Fitting a helical minibinder to RuvA

How can a small protein cover a surface where hydrophobic patches lie among charged side chains? Burying leucine and methionine is generally favorable, but a charge taken out of water needs a polar partner. This site on bacterial RuvA, a subunit of the Holliday junction branch migration complex, poses that problem for a 63-residue binder.

Target sequence: MFDYFKGKITSLTPTNCVVDINGVGYLLSISLTTYSELKVGEEFTLLAHAIYREDNQQLFGFSTTDERELFRHLISVSGVGANTARMMLSSMPPKELISAITQEQVKALKGIKGIGLRTAERIVVDLKDKVKQTGEAQEFISPEGNTNNEEALSALMMLGFSKKPVEKAIGQILQNEPGLSVEEIIKRALKKL

Starting binder: QRMELLRALARVVYEILADPDAGVSPEARRRMREFADVYEEYLGGPQSDAEFDAAIRALRRAQ

Co-folded model of the target and the binder:
Amino acid sequence: MFDYFKGKITSLTPTNCVVDINGVGYLLSISLTTYSELKVGEEFTLLAHAIYREDNQQLFGFSTTDERELFRHLISVSGVGANTARMMLSSMPPKELISAITQEQVKALKGIKGIGLRTAERIVVDLKDKVKQTGEAQEFISPEGNTNNEEALSALMMLGFSKKPVEKAIGQILQNEPGLSVEEIIKRALKKL
Amino acid sequence: QRMELLRALARVVYEILADPDAGVSPEARRRMREFADVYEEYLGGPQSDAEFDAAIRALRRAQ
């Protein structure tokens, strides 16, 4: 059916966007992670997953294949619908969510709105062997290895700022004031962006 | 951990939204309002530190 939409972003909120292709606007539901990659007025290629029902259709949009593949795994779990999976990907980027699943962090999953204990346990049981990443990649990108710089960058990109301007702002801040907390970096960067 | 980062971001967002003189651009303020709406709807809003100091004193008394 639909695999991707390439066009101009003409409307953008944290939960949906519209991609205009030659005068046809497609409404796609997105996660906060995908939202952070988009800008109104720019051309973008959004990967898609369509859900068709007898009386409805819904398009979900993704900025990466990793996010879409994880979405498809999540909705395969009993008790996890498409909107729940979108909320999970808004709460955690794909790599962190995969880590939570593979390390059986039921408590972390249960902390996501709409996910109770039983659903969190089903997610781990059903997916822990299906969503594994290589050990080297997981170790290098684990939350324990992230710097305050990397966390602040991630947060500001979740607000929808572009990576390069954010990296520049963070670099300038840390040159003048090394040792700031993530919150302090975010706050100062927002004044420069 | 992602949830701790989201809470930290949300706290900064609420502080800035409660301060009209915070020195952020109109675009940055718009993005922060949109994030706050998502945070309220999908993540339930504040998460302690006395629920972000009583939703930053009710957004500085609803200015």
């Amino acid at each position: 059916m639909f695999d991707y939409f390439k066009g101009k972003i003409t409307s953008l909120t944290p939960t949906n966007c519209v991609v205009d292709i030659n005068g046809v606007g497609y409404l796609l539901s997105i996660s906060l992670t995908t939202y952070s990659e988009l800008k109104v007025g720019e051309e973008f290629t959004l990967l898609a997953h369509a859900i068709y029902r007898e009386d409805n259709q819904q398009l979900f949009g993704f900025s990466t294949t990793d996010e879409r593949e994880l979405f498809r795994h999540l909705i395969s779990v009993s008790g996890v619908g498409a909107n729940t999976a979108r909320m999970m990907l808004s709460s955690m980027p794909p790599k962190e969510l995969i880590s939570a699943i593979t390390q059986e962090q039921v408590k972390a999953l249960k902390g996501i709105k709409g996910i109770g204990l039983r659903t969190a346990e089903r997610i781990v049981v059903d997916l822990k062997d299906k969503v594994k990443q290589t050990g080297e990649a997981q170790e290098f990108i684990s939350p324990e290895g992230n710097t305050n710089n990397e966390e602040a960058l991630s947060a500001l990109m979740m607000l929808g700022f572009s990576k390069k301007p954010v990296e520049k702002a963070i670099g300038q801040i840390l040159q003048n004031e090394p040792g700031l907390s993530v919150e302090e970096i975010i706050k100062r960067a927002l004044k420069k962006l | 951990q992602r949830m701790e980062l989201l809470r930290a971001l949300a706290r900064v967002v609420y502080e800035i939204l409660a301060d009209p003189d915070a020195g952020v651009s109109p675009e940055a303020r718009r993005r922060m309002r949109e994030f706050a709406d998502v945070y309220e709807e999908y993540l339930g809003g504040p998460q302690s530190d006395a629920e972000f100091d009583a939703a930053i004193r009710a957004l500085r008394r609803a200015q």

All structures and substitution effects here are inferred from a computer model, not measured. Each design is built on and compared with the reference, the best binder so far, which is initially the starting sequence.

1. Binder Gly23 sits in a loop and only grazes target Lys191. What does Gly23Arg do? Result: It is predicted to be harmless but no improvement, so the reference stays. Arginine also just brushes Lys191, while binder Val24 loses contact with target Leu190. The position probably lies too near the edge to matter much.

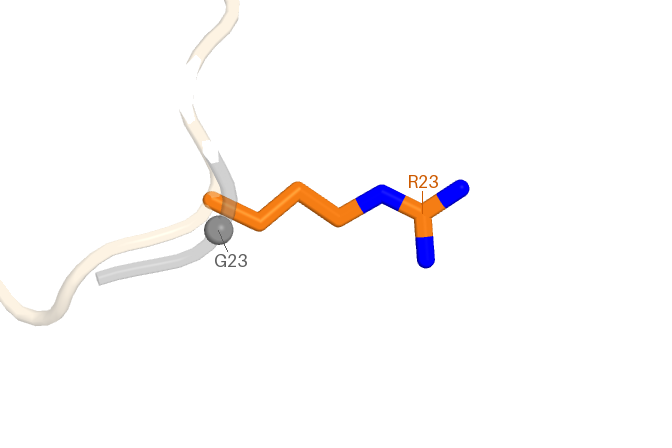
Gly23Arg, with the old side chain gray and the new one orange; target residues, blue in other close-ups, are too distant to appear. Dashes in these pictures mark polar contacts in a single prediction; the text follows the consensus of the predictions, so the two can differ.

2. Binder Arg31, in helix 2, hydrogen-bonds to the backbone of target Leu159 and Gly160 and rests against Phe161. How does Arg31Gln fare? Result: It scores below the reference. The model cannot place this binder reliably. Glutamine can donate hydrogen bonds too, but may be too short to replace arginine here.

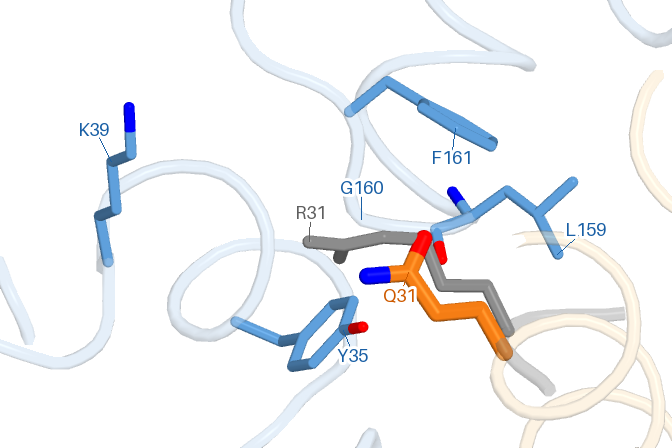
Arg31Gln, with target residues including Leu159, Gly160 and Phe161.

3. Nearby in helix 2, binder Ala28 touches target Phe161. What follows from Ala28Leu? Result: The predicted effect is negative. No dependable bound structure emerges, so crowding by the larger side chain is only a possible explanation.

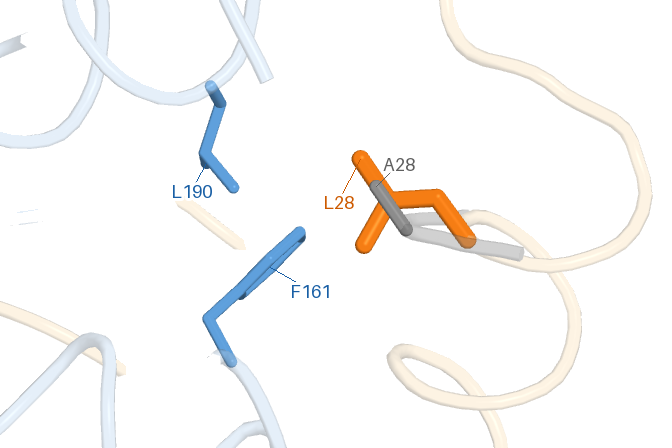
Ala28Leu beside target Phe161 and Leu190.

4. Binder Phe35, in helix 2, lies against target Leu32 and Leu159. What happens with Phe35Val? Result: The design is less likely to bind, by the model, and its placement is uncertain. Valine is hydrophobic but perhaps too small to reach these leucines.

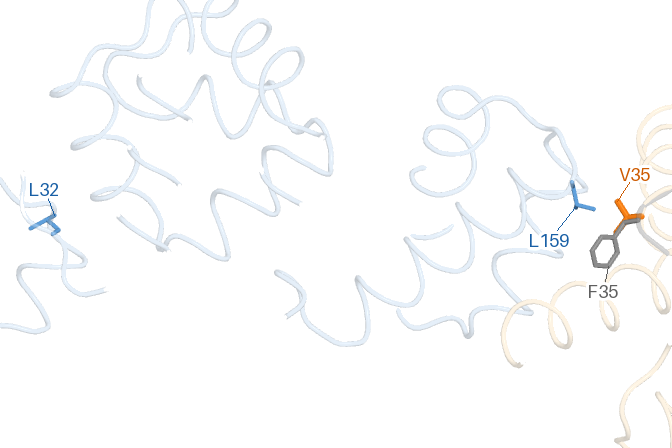
Phe35Val with target Leu32 and Leu159.

5. Binder Arg2, in helix 1, hydrogen-bonds with target Thr33, has a backbone hydrogen bond with Glu96, and touches Met92, Pro93 and Met158. What does Arg2Ser change? Result: The design scores about level with the reference, which is retained. Serine makes no lasting target contact, suggesting that arginine's many interactions bring little net benefit here.

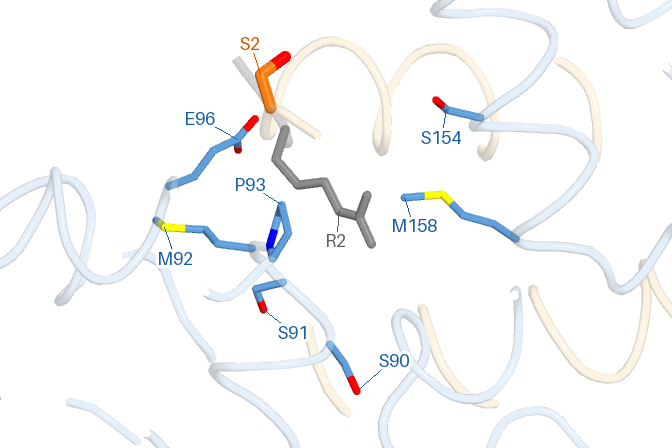
Arg2Ser, with target residues including Met92, Pro93, Glu96 and Met158.

6. Binder Phe35 still meets target Leu32 and Leu159 in the reference. How does Phe35Asn compare? Result: It is predicted to be harmful, and the model finds no convincing arrangement of the complex. Since nonpolar valine and polar asparagine both fall short, the ring's size probably matters.

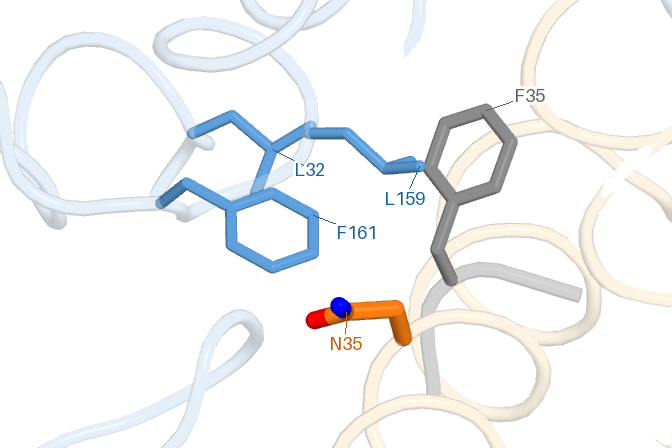
Phe35Asn near target Leu32, Leu159 and Phe161.

7. Binder Leu9, in helix 1, nestles among target Ala155, Met158, Leu159 and Ile186. What is the effect of Leu9Phe? Result: This design scores below the reference. Its contacts cannot be assigned with confidence, but a broad, rigid ring may fit this patch less well than branched leucine.

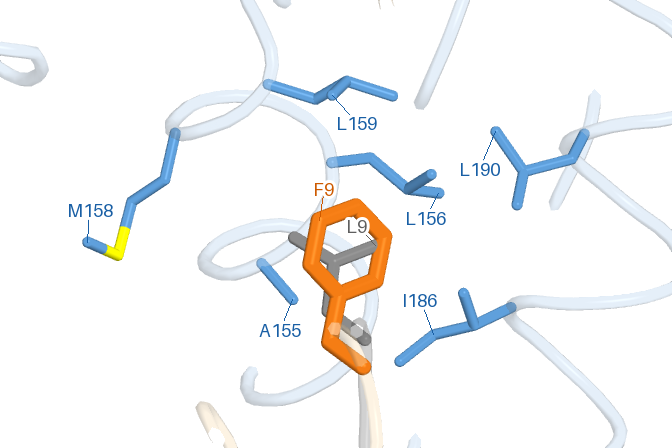
Leu9Phe among target residues including Ala155, Met158, Leu159 and Ile186.

8. Binder Val38, in helix 2, touches target Pro14. What does Val38Phe do? Result: The predicted effect is positive, and this design becomes the reference. The ring keeps Pro14 and reaches target Thr15 and Leu32, plausibly burying nonpolar surface that valine leaves open. Binder Leu6 also gains contact with Leu32, and binder Arg2 adds a hydrogen bond to the backbone of target Ser90.

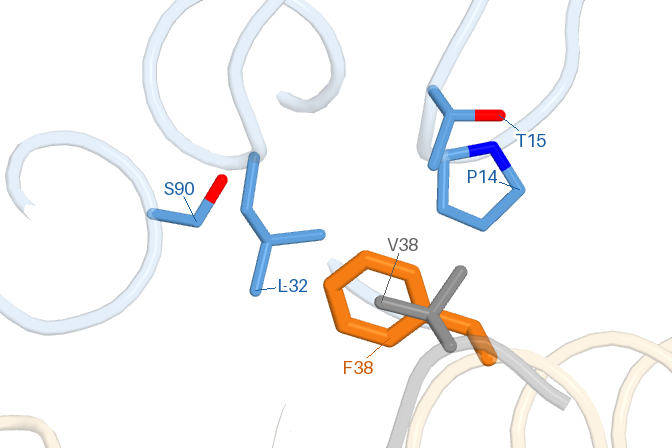
Val38Phe with target Pro14, Thr15, Leu32 and Ser90.

9. In this reference, binder Tyr42 of helix 2 leans on target Thr15 and Met87. How does Tyr42Glu fare? Result: It scores above the reference and is carried forward alongside Val38Phe. Glutamate keeps both contacts and forms a salt bridge with target Arg86. A smaller, polar side chain may suit the surroundings of that charge better than an aromatic ring.

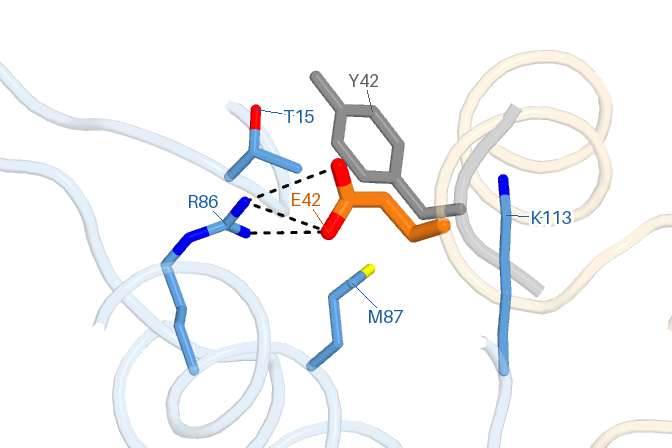
Tyr42Glu with target Thr15, Arg86, Met87 and Lys113.

10. Binder Arg2 now hydrogen-bonds to target Thr33 and the backbone of Leu89 and Ser90, while touching Ser91, Met92, Pro93 and Met158. What follows from Arg2Tyr? Result: The predicted effect is strongly negative. Tyrosine keeps the packing but loses those three hydrogen bonds, and contacts shift at binder Leu5, Leu6 and Leu9. Because serine is tolerated in the earlier background, lost bonds alone are an unlikely cause; the bulky ring may disturb how helix 1 sits.

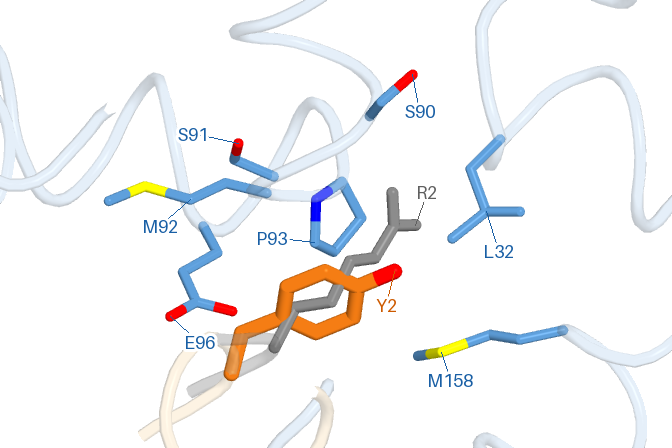
Arg2Tyr, with target residues including Ser90, Ser91, Met92, Pro93 and Met158.

11. Binder Leu6, in helix 1, contacts target Leu32 and Met158. What happens with Leu6Phe? Result: By the model, this design is much less likely to bind. Phenylalanine keeps both partners and adds target Ser91. However, binder Arg2 loses hydrogen bonds with target Thr33, Leu89 and Glu96, while gaining one with Ser91. The extra bulk may push the start of the helix out of position.

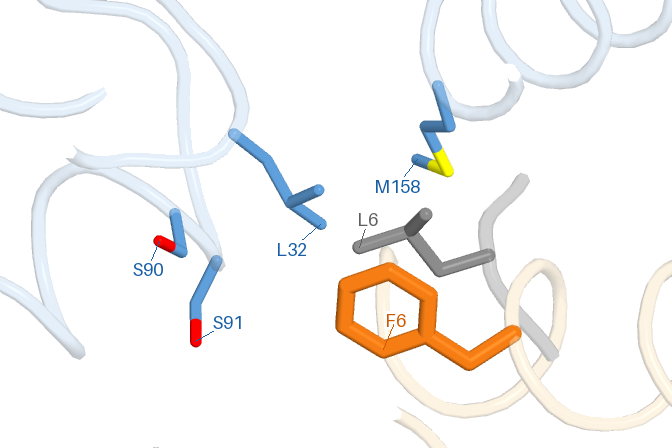
Leu6Phe with target Leu32, Ser90, Ser91 and Met158.

12. Binder Glu42 pairs with target Arg86 and touches Thr15 and Met87. What does Glu42Thr change? Result: The predicted effect is roughly neutral, and glutamate stays. Threonine retains only Met87, while binder Glu34 and Leu43 pick up target Thr13 and Ser91, respectively. The salt bridge thus appears dispensable when a small polar residue takes over.

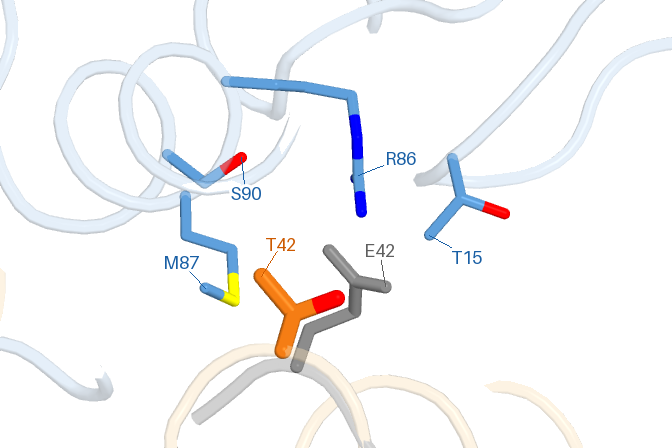
Glu42Thr near target Thr15, Arg86, Met87 and Ser90.

13. Binder Ala8, in helix 1, sits against target Glu183. How does Ala8Arg compare? Result: It is predicted to be helpful and joins the reference. Arginine forms salt bridges with target Glu151 and Glu183 and touches Val182, so it probably helps by complementing an acidic patch. Binder Met3, Val13 and Glu34 also gain contacts.

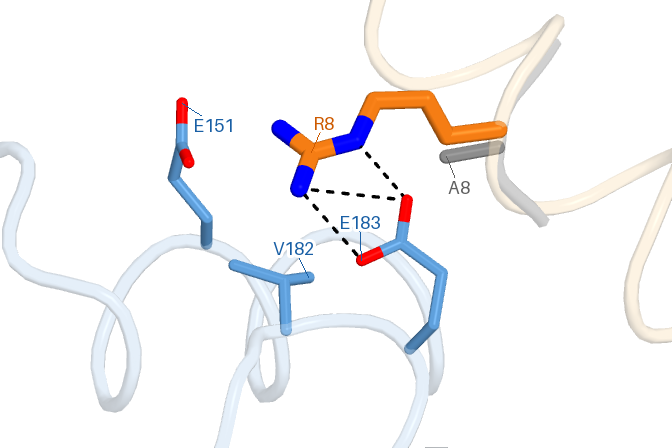
Ala8Arg with target Glu151, Val182 and Glu183.

14. In the updated reference, binder Glu42 touches target Thr15 and still pairs with Arg86. What does Glu42Leu do? Result: The design scores far below the reference. Leucine contacts only target Met87. So does the tolerated threonine, which means these contacts do not explain the drop. One possibility is that a wholly nonpolar side chain deprives Arg86 of water without offering a polar partner.

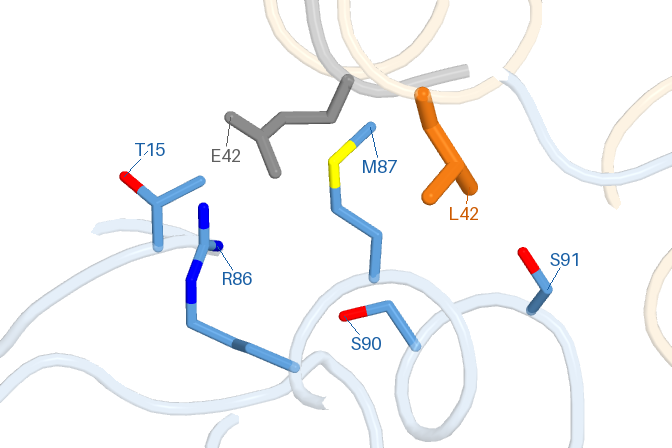
Glu42Leu, with target residues including Thr15, Arg86 and Met87.

15. Binder Leu9 now rests on target Ala155, Leu159 and Ile186. What is the effect of Leu9Tyr? Result: It is predicted to be very harmful, leaving no trustworthy picture of the complex. Together with the phenylalanine result, this suggests that the patch has too little room for an aromatic ring.

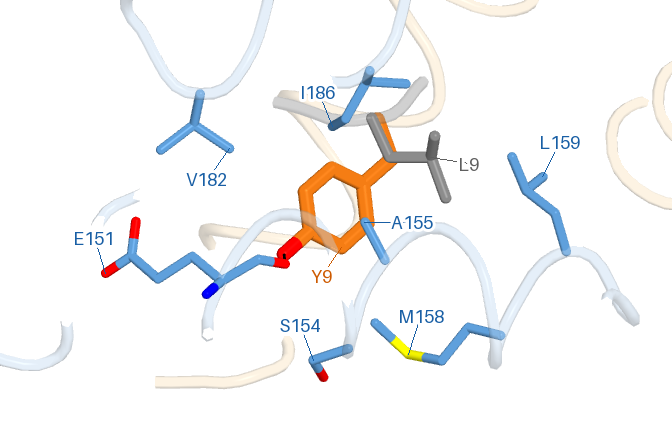
Leu9Tyr among target residues including Ala155, Met158, Leu159 and Ile186.

The best overall is design 13, which combines Ala8Arg, Val38Phe and Tyr42Glu. It scores far above the starting binder, and its interface is predicted with confidence.

Final binder: QRMELLRRLARVVYEILADPDAGVSPEARRRMREFADFYEEELGGPQSDAEFDAAIRALRRAQ

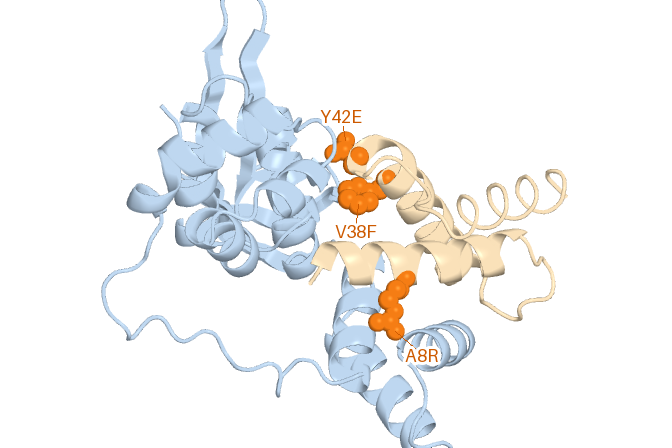
The final complex, with the target pale blue, the binder pale orange, and the side chains from Ala8Arg, Val38Phe and Tyr42Glu as orange spheres.

The predictions favor a hydrophobic center with side chains of well-matched size. On helix 1, that means leucine at binder position 6, against target Leu32 and Met158, and at 9, against target Ala155, Leu159 and Ile186. On helix 2, it means phenylalanine at 35, against target Leu159, and at 38, across target Pro14, Thr15 and Leu32. Around that center, the model prefers arginine at binder position 8 for target Glu151 and Glu183, arginine at 31 for the target backbone at Gly160, and a modestly sized polar residue, glutamate or threonine, at 42 near target Arg86.

Arginine at binder position 23 and serine at 2 appear to make little difference. The predictions argue against aromatic rings at binder positions 2, 6 and 9, leucine at 28 or 42, and shorter side chains at 31 or 35.